# Side-chain changes in a minibinder against archaeal TFIIE alpha

The target is the alpha subunit of transcription initiation factor IIE from Nitrososphaerota, or possibly one domain of it. Its site is mostly helical, mixing nonpolar side chains with charged ones.

Target sequence: MIDKYEDPFVKISYMIGGDEYLKVARSLLKSQDGTDEEIASSTGLRINMVRKVLYDLFGKALITGVRVKDERKGWFVYRWRSRRDEVENFIENQKKRLVKDFNRD

Starting binder, 82 residues: PEEILKEIKELLEELAKAEDPEEQRKIIQRIIKKVREGAKKSKDSKKFLAKVKKAIINLAPELLQFVFFVVMSGLQEVEAAQ

Modelled complex:
């Protein structure tokens, strides 16, 4: 259940995609960052659903990711992180830009 | 498609009044469903989507910034699918 006083990052994620997005968003805030596998374990969601949510949020610039080497496996994985500290400024700037670009047309 | 555009404008006004995230999401889902429907029924989907965009931007001062962000993101996804 979500209320209007929830963290803006969580509210935005929920409004985009519902309960799955809500669960992923809460997991990211709780863990500070995480891999898709860690988030799937924490939320109980299937890995493909977690990946769908993460890539969607990433495409909307609501999360960021860094490639890090997995010490145990020897290959790179993404660690995903919420942009919650920047979200209000980012959204304000996006709104201004979208309105300005439309008015130029 | 003009009836669909009218329905979208009415839903946008309803969205501007909503304060509850669950209500906001439900209205946003209804808006995007109507946008997809209108784009499919329109002879010129780009022209229809431009009218929807204008309606959203005209209500921008009345929409909370994160509500505006979510609605506009949904429209952009429909535009990309064209």
């Amino acid at each position: 259940m979500i209320d209007k006083y929830e963290d803006p990052f969580v509210k935005i994620s929920y409004m985009i995609g519902g309960d799955e997005y809500l669960k992923v968003a809460r997991s990211l805030l709780k863990s500070q960052d995480g891999t898709d596998e860690e988030i799937a374990s924490s939320t109980g969601l299937r890995i493909n659903m977690v990946r769908k949510v993460l890539y969607d949020l990433f495409g909307k610039a609501l999360i960021t990711g860094v490639r890090v080497k997995d010490e145990r496996k020897g290959w790179f994985v993404y660690r995903w992180r919420s942009r919650r500290d920047e979200v209000e400024n980012f959204i304000e700037n996006q709104k201004k830009r979208l309105v300005k670009d439309f008015n130029r047309d | 498609p003009e009836e669909i555009l009218k329905e979208i404008k009415e839903l946008l006004e309803e969205l501007a009044k909503a304060e509850d995230p669950e209500e906001q999401r439900k209205i946003i889902q209804r808006i995007i469903k109507k946008v997809r429907e209108g784009a499919k029924k329109s002879k010129d989907s780009k022209k229809f989507l431009a009218k929807v965009k204008k309606a959203i931007i005209n209500l921008a001062p009345e929409l909370l910034q994160f509500v505006f962000f979510v609605v506009m993101s949904g429209l952009q996804e429909v535009e990309a699918a064209q």

All structures and outcomes are computed rather than measured, with each effect obtained by comparing the scores of predicted interfaces. Every change is made in the binder, on the running best, which is initially the starting design.

## Arginine 25 to histidine

With histidine at 25, the mutant is inferior by the score. In binder helix 2, Arg25 lies against target Tyr14, Met15, Gly17 and Gly18 and hydrogen-bonds to the backbone of Met15 and Ile16. Histidine bonds to the backbone of Tyr14 and Met15 instead and stops packing on Met15. Arginine's reach and multiple donors probably suit this backbone better.

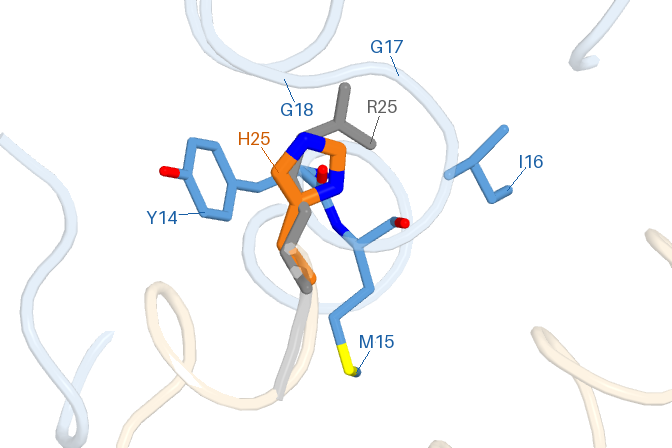
Arginine 25 to histidine beside target Tyr14 to Gly18, with the old side chain gray, the new one orange and target residues blue. These views use one predicted model apiece and draw its polar contacts as dashes; the text goes by what most predictions agree on, which may be fewer bonds.

## Glutamate 22 to isoleucine, arginine 25 to lysine, leucine 63 to proline

This mutant is far inferior by the score, and its placement on the target is unreliable. Binder Glu22 only grazes the target, whereas Arg25 and the loop residue Leu63 both form hydrogen bonds, the latter from its backbone to target Lys95. Lysine offers fewer donors and proline could distort the loop, but their effects cannot be separated.

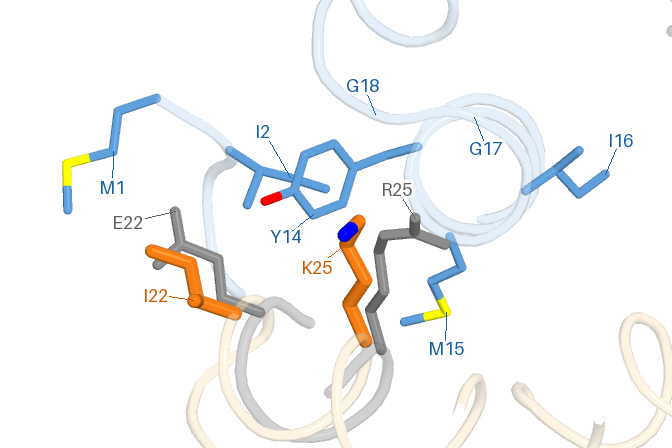
Arginine 25 to lysine and glutamate 22 to isoleucine, with target Met1, Ile2 and Tyr14 to Gly18.

## Phenylalanine 66 to tyrosine, phenylalanine 69 to leucine, glutamate 77 to aspartate

The score rates these three helix 4 changes inferior to the running best. Binder Tyr66 adds target Lys11 to its contacts with Ile12 and Met15. Asp77 keeps the salt bridge to target Lys60 and avoids the like charge of Asp56. Leu69 still meets target Ile12, Phe90 and Ile91 but misses Leu62, so poorer filling there may outweigh the apparent gains.

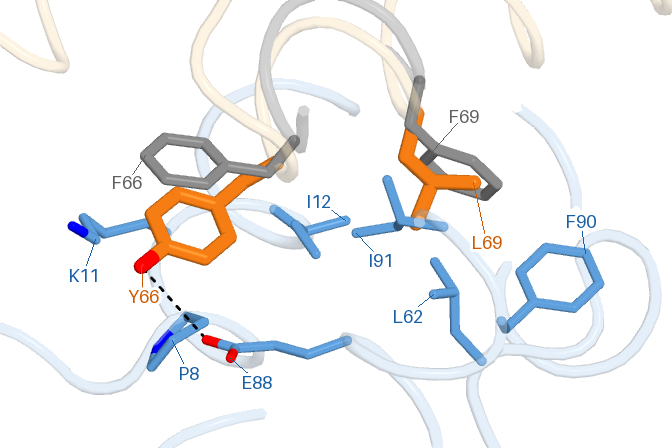
Phenylalanine 69 to leucine and phenylalanine 66 to tyrosine, near target Lys11, Ile12, Leu62, Phe90 and Ile91.

## Phenylalanine 69 to tyrosine

Tyrosine at 69 proves inferior by the score. It gains a hydrogen bond to the backbone of target Lys60 and keeps Leu62, Phe90 and Ile91, but loses Ile12. The new bond apparently does not repay placing a hydroxyl in this nonpolar pocket.

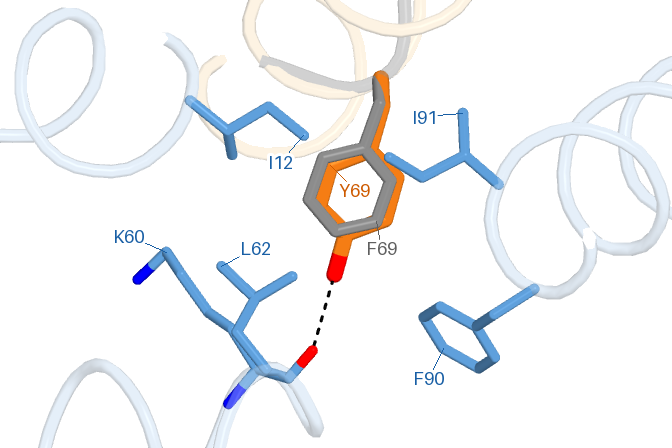
Phenylalanine 69 to tyrosine among target Ile12, Lys60, Leu62, Phe90 and Ile91.

## Glutamine 24 to leucine, leucine 63 to aspartate, phenylalanine 69 to tyrosine

By the score, this combination is far inferior, and no dependable complex is predicted. Tyr69 is already unfavorable alone. The further loss could come from replacing binder Gln24, which rests on target Met15, or from putting a charge in the loop at 63.

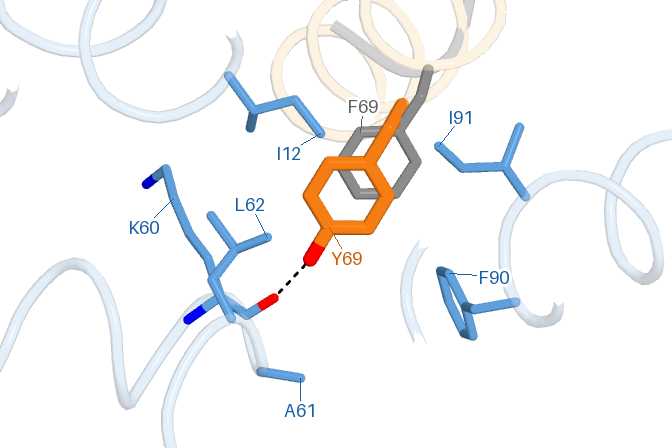
Phenylalanine 69 to tyrosine, with target Ile12, Lys60, Ala61, Leu62, Phe90 and Ile91.

## Leucine 63 to arginine

Arginine at 63 is enough to make the mutant far inferior by the score, with no settled position on the target. Binder Leu63 contacts target Lys95 through its backbone, so the side chain's role is probably indirect. It may hold the loop in shape by packing within the binder, a task poorly suited to a charged group.

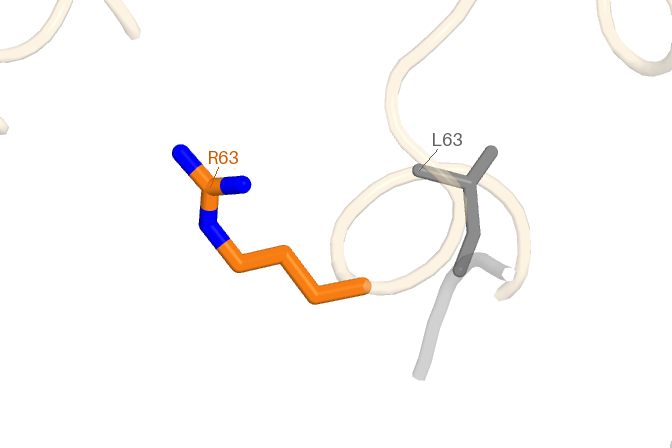
Leucine 63 to arginine, with no target residue near enough to draw.

## Glutamine 65 to serine

Serine at 65 is superior by the score, and this mutant becomes the running best. In helix 4, Gln65 simply leans on target Glu92, while serine also hydrogen-bonds to it. A short hydroxyl side chain seems to fit well beside that carboxylate, even though binder Met72 loses contact with target Leu98.

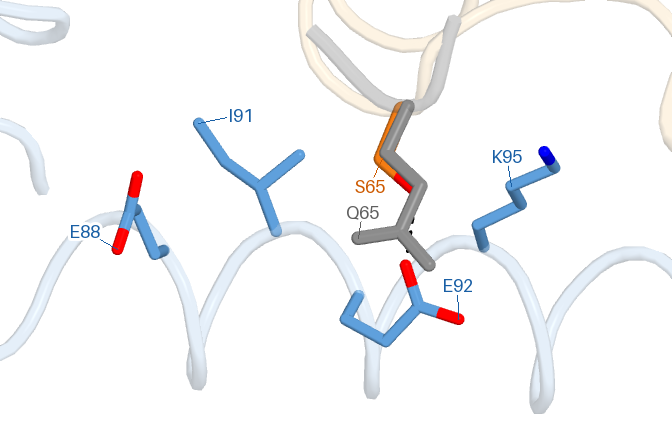
Glutamine 65 to serine beside target Glu88, Ile91, Glu92 and Lys95.

## Arginine 25 to histidine, with serine 65

On the new running best, histidine at 25 is again inferior by the score. As before, it gives up packing on target Met15 and trades the backbone bond to Ile16 for one to Tyr14. The salt bridge from binder Glu19 to target Lys4 also disappears. The preference for arginine holds in both backgrounds.

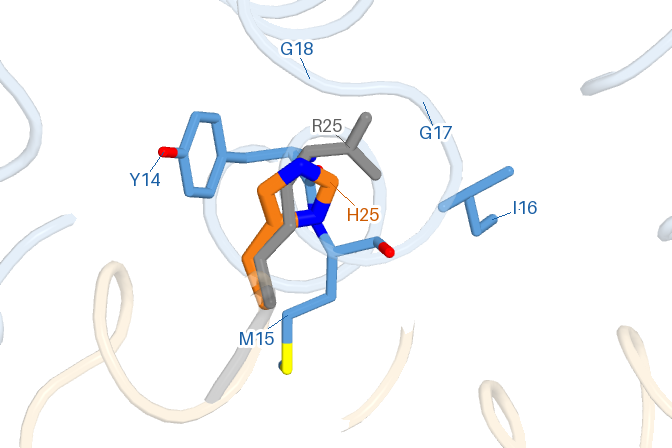
Arginine 25 to histidine, with target Tyr14 to Gly18.

## Lysine 54 to glutamate, phenylalanine 68 to tyrosine, phenylalanine 69 to isoleucine

Together these changes are far inferior by the score and leave the binding mode uncertain. In the running best, Lys54 of helix 3 lies on target Phe102, Phe68 covers target Lys95 and Leu98, and Phe69 fills the nonpolar pocket. Losing the ring at 69 is a plausible cause, but the charge reversal or the added hydroxyl may contribute.

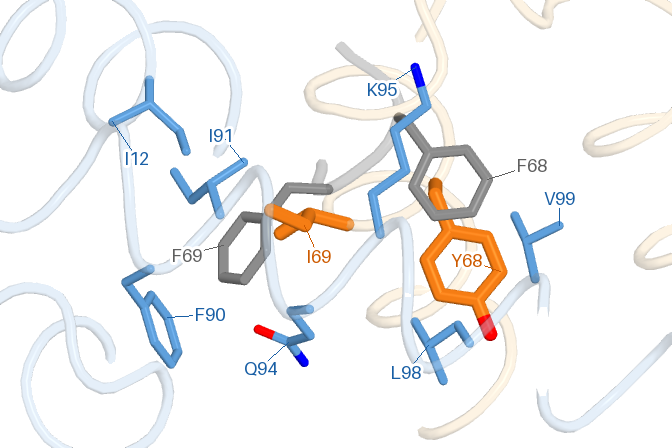
Phenylalanine 69 to isoleucine and phenylalanine 68 to tyrosine, overlaid on the earlier design's pose near target Ile12, Phe90, Ile91, Lys95 and Leu98.

## Leucine 63 to lysine

The Lys63 mutant is far inferior by the score. The residue makes no consistent target contact, so the backbone bond to target Lys95 is gone. Binder Phe68 also leaves Lys95, and binder Glu19 loses its salt bridge. Every mutant replacing Leu63 so far fares badly, consistent with leucine supporting the loop.

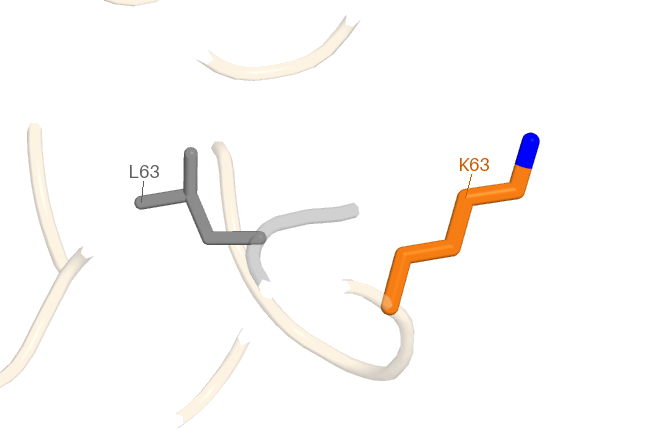
Leucine 63 to lysine, with the old binder overlaid on the new pose and no target residue within drawing range.

## Arginine 25 to valine, leucine 64 to tryptophan, valine 70 to isoleucine

The score marks this trio as far inferior, and the prediction finds no convincing arrangement. Valine cannot supply the side-chain hydrogen bonds of binder Arg25. The other changes add bulk at Leu64, which only brushes target Lys95, and at Val70, which sits on target Met15 and Ile16. Any of the three may be responsible.

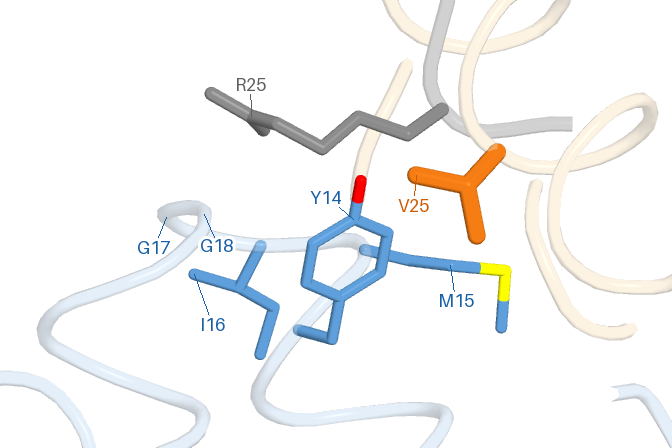
Arginine 25 to valine, superimposed on the earlier design's pose beside target Tyr14 to Gly18.

## Leucine 64 to glutamate

Glutamate at 64 is about level with the running best by the score and is not kept. Both side chains make only marginal contact with target Lys95, and no salt bridge forms. Unlike its neighbor at 63, this loop position tolerates a charge.

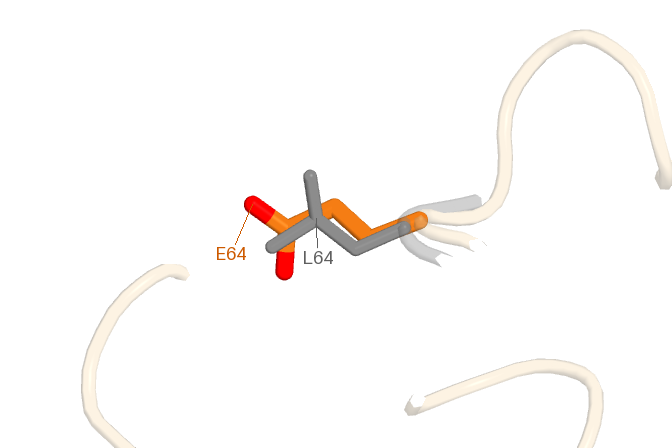
Leucine 64 to glutamate, with no target residue close enough to show.

## Valine 70 to phenylalanine

Phenylalanine at 70 gives a mutant far inferior by the score. The ring adds target Ile12 to valine's contacts with Met15 and Ile16. However, binder Arg25 loses its bonds to the backbone of those two residues and its packing on target Gly17. The extra bulk probably pushes this target segment away from helix 2.

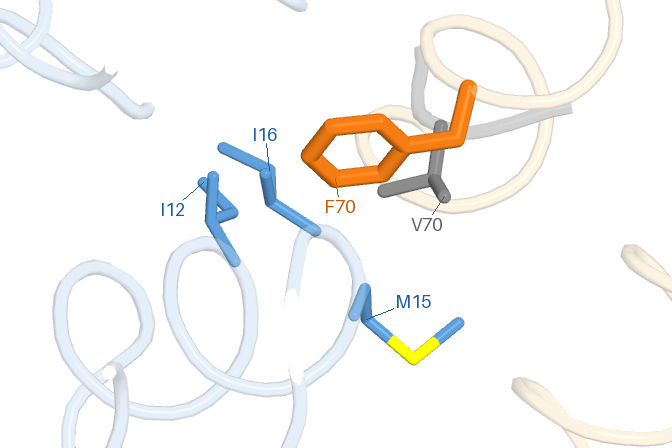
Valine 70 to phenylalanine against target Ile12, Met15 and Ile16.

## Isoleucine 57 to valine, leucine 64 to serine, phenylalanine 66 to methionine

This mutant is superior by the score, and all three changes pass into the running best. Binder Val57 retains target Val99 and Phe102, and Ser64 stays peripheral. Met66 extends phenylalanine's contacts with target Ile12 and Met15 to Pro8 and Lys11. Binder Ser65 also reaches target Ile91, and Phe68 reaches target Val99. Smaller or more flexible side chains may let the helices seat more closely, though no single change can be credited.

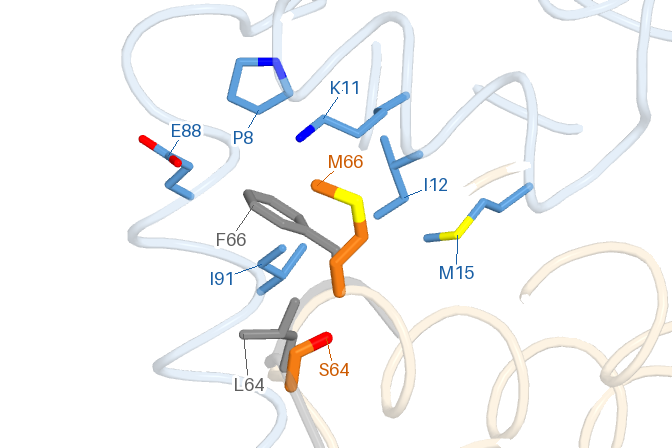
Phenylalanine 66 to methionine and leucine 64 to serine, near target Pro8, Lys11, Ile12, Met15, Glu88 and Ile91.

## Glutamate 22 to glutamine, lysine 53 to valine, serine 65 to glutamate

These changes yield a mutant far inferior by the score. Binder Glu22, by now packed on target Ile2 and Tyr14, gives way to a glutamine that merely skims Tyr14. Val53 keeps target Phe102 and adds Leu98. Glu65 forms a salt bridge with target Lys95 but sits close to the like charge of Glu92. That repulsion may outweigh the new contacts, although it is not tested alone.

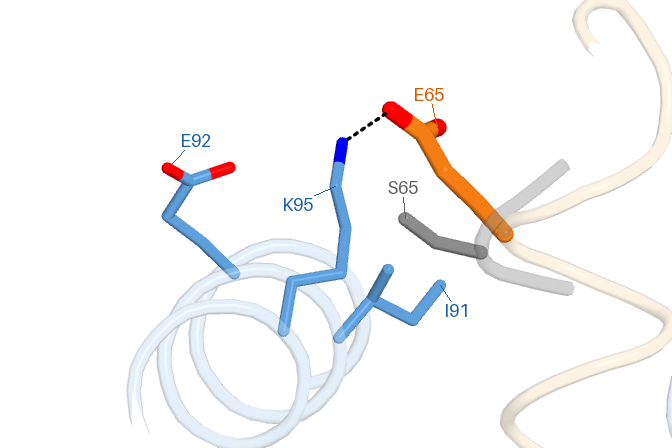
Serine 65 to glutamate beside target Ile91, Glu92 and Lys95.

## Valine 67 to phenylalanine

By the score, phenylalanine at 67 is superior, and it joins the running best. Valine in this helix 4 position hardly reaches target Met15, and the ring has no persistent target contact. Binder Ile28 gains target Met15, while binder Pro21 and Met66 lose target Lys11 and Pro8, respectively. The contacts do not clearly explain the gain, which may reflect repacking within the binder.

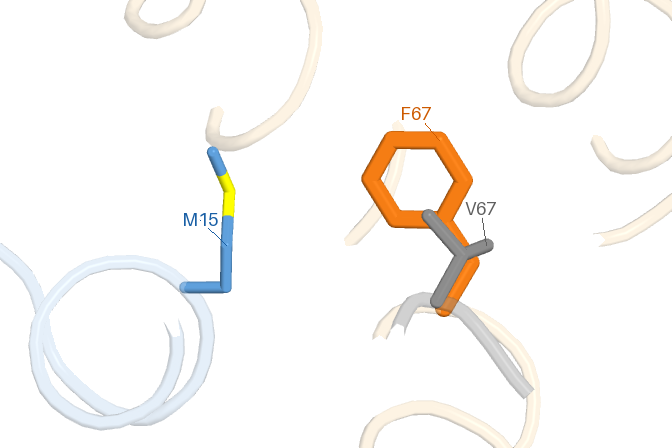
Valine 67 to phenylalanine, with target Met15.

## Phenylalanine 69 to methionine

Methionine at 69 is inferior by the score. In the running best, Phe69 touches target Ile12, Lys60, Leu62, Phe90, Ile91 and Gln94. Methionine keeps only Ile91 and Gln94 and adds Leu98, while binder Ser73 loses target Lys60. The slimmer chain seems to leave the pocket underfilled.

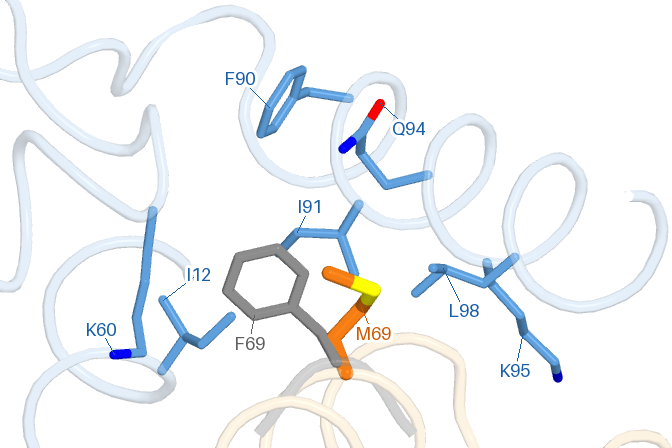
Phenylalanine 69 to methionine among target Ile12, Lys60, Phe90, Ile91, Gln94, Lys95 and Leu98.

## The final design

The overall best carries isoleucine 57 to valine, leucine 64 to serine, glutamine 65 to serine, phenylalanine 66 to methionine and valine 67 to phenylalanine. It is far superior to the start by the score, and its interface is predicted with confidence.

Final sequence: PEEILKEIKELLEELAKAEDPEEQRKIIQRIIKKVREGAKKSKDSKKFLAKVKKAIVNLAPELSSMFFFVVMSGLQEVEAAQ

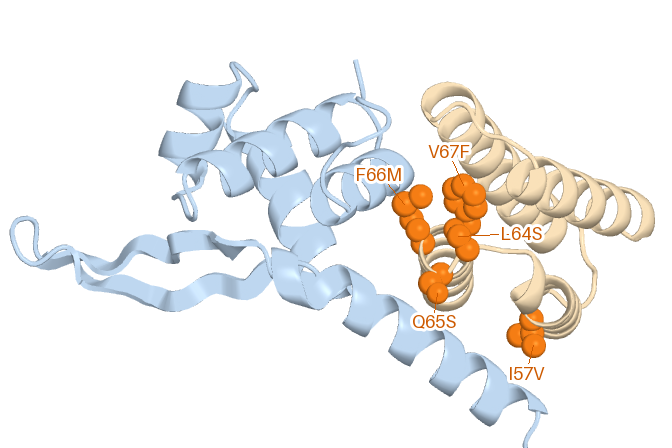
The final complex, with the target pale blue, the binder pale orange and side chains that differ from the start as orange spheres.

## What the target wants from a binder

The predictions favor phenylalanine at binder position 69, in the pocket of target Ile12, Leu62, Phe90 and Ile91, and arginine at 25, bonded to the backbone of target Met15 and Ile16. They favor a compact valine at 70, serine at 65 beside target Glu92, and leucine at 63, whose backbone bonds to target Lys95. Phe67 helps, apparently indirectly, and position 64 accepts polar residues.

The best model also sets binder Met66 on target Ile12 and Met15, Val57 and Phe68 along the Lys95 to Phe102 stretch, and Glu77 against target Lys60, though none is tested alone.

The predictions disfavor charge at 63, a bulky ring at 70, histidine at 25, a hydroxyl or a slimmer chain at 69 and, less certainly, an acid at 65. An added hydrogen bond or salt bridge does not by itself make a better predicted interface.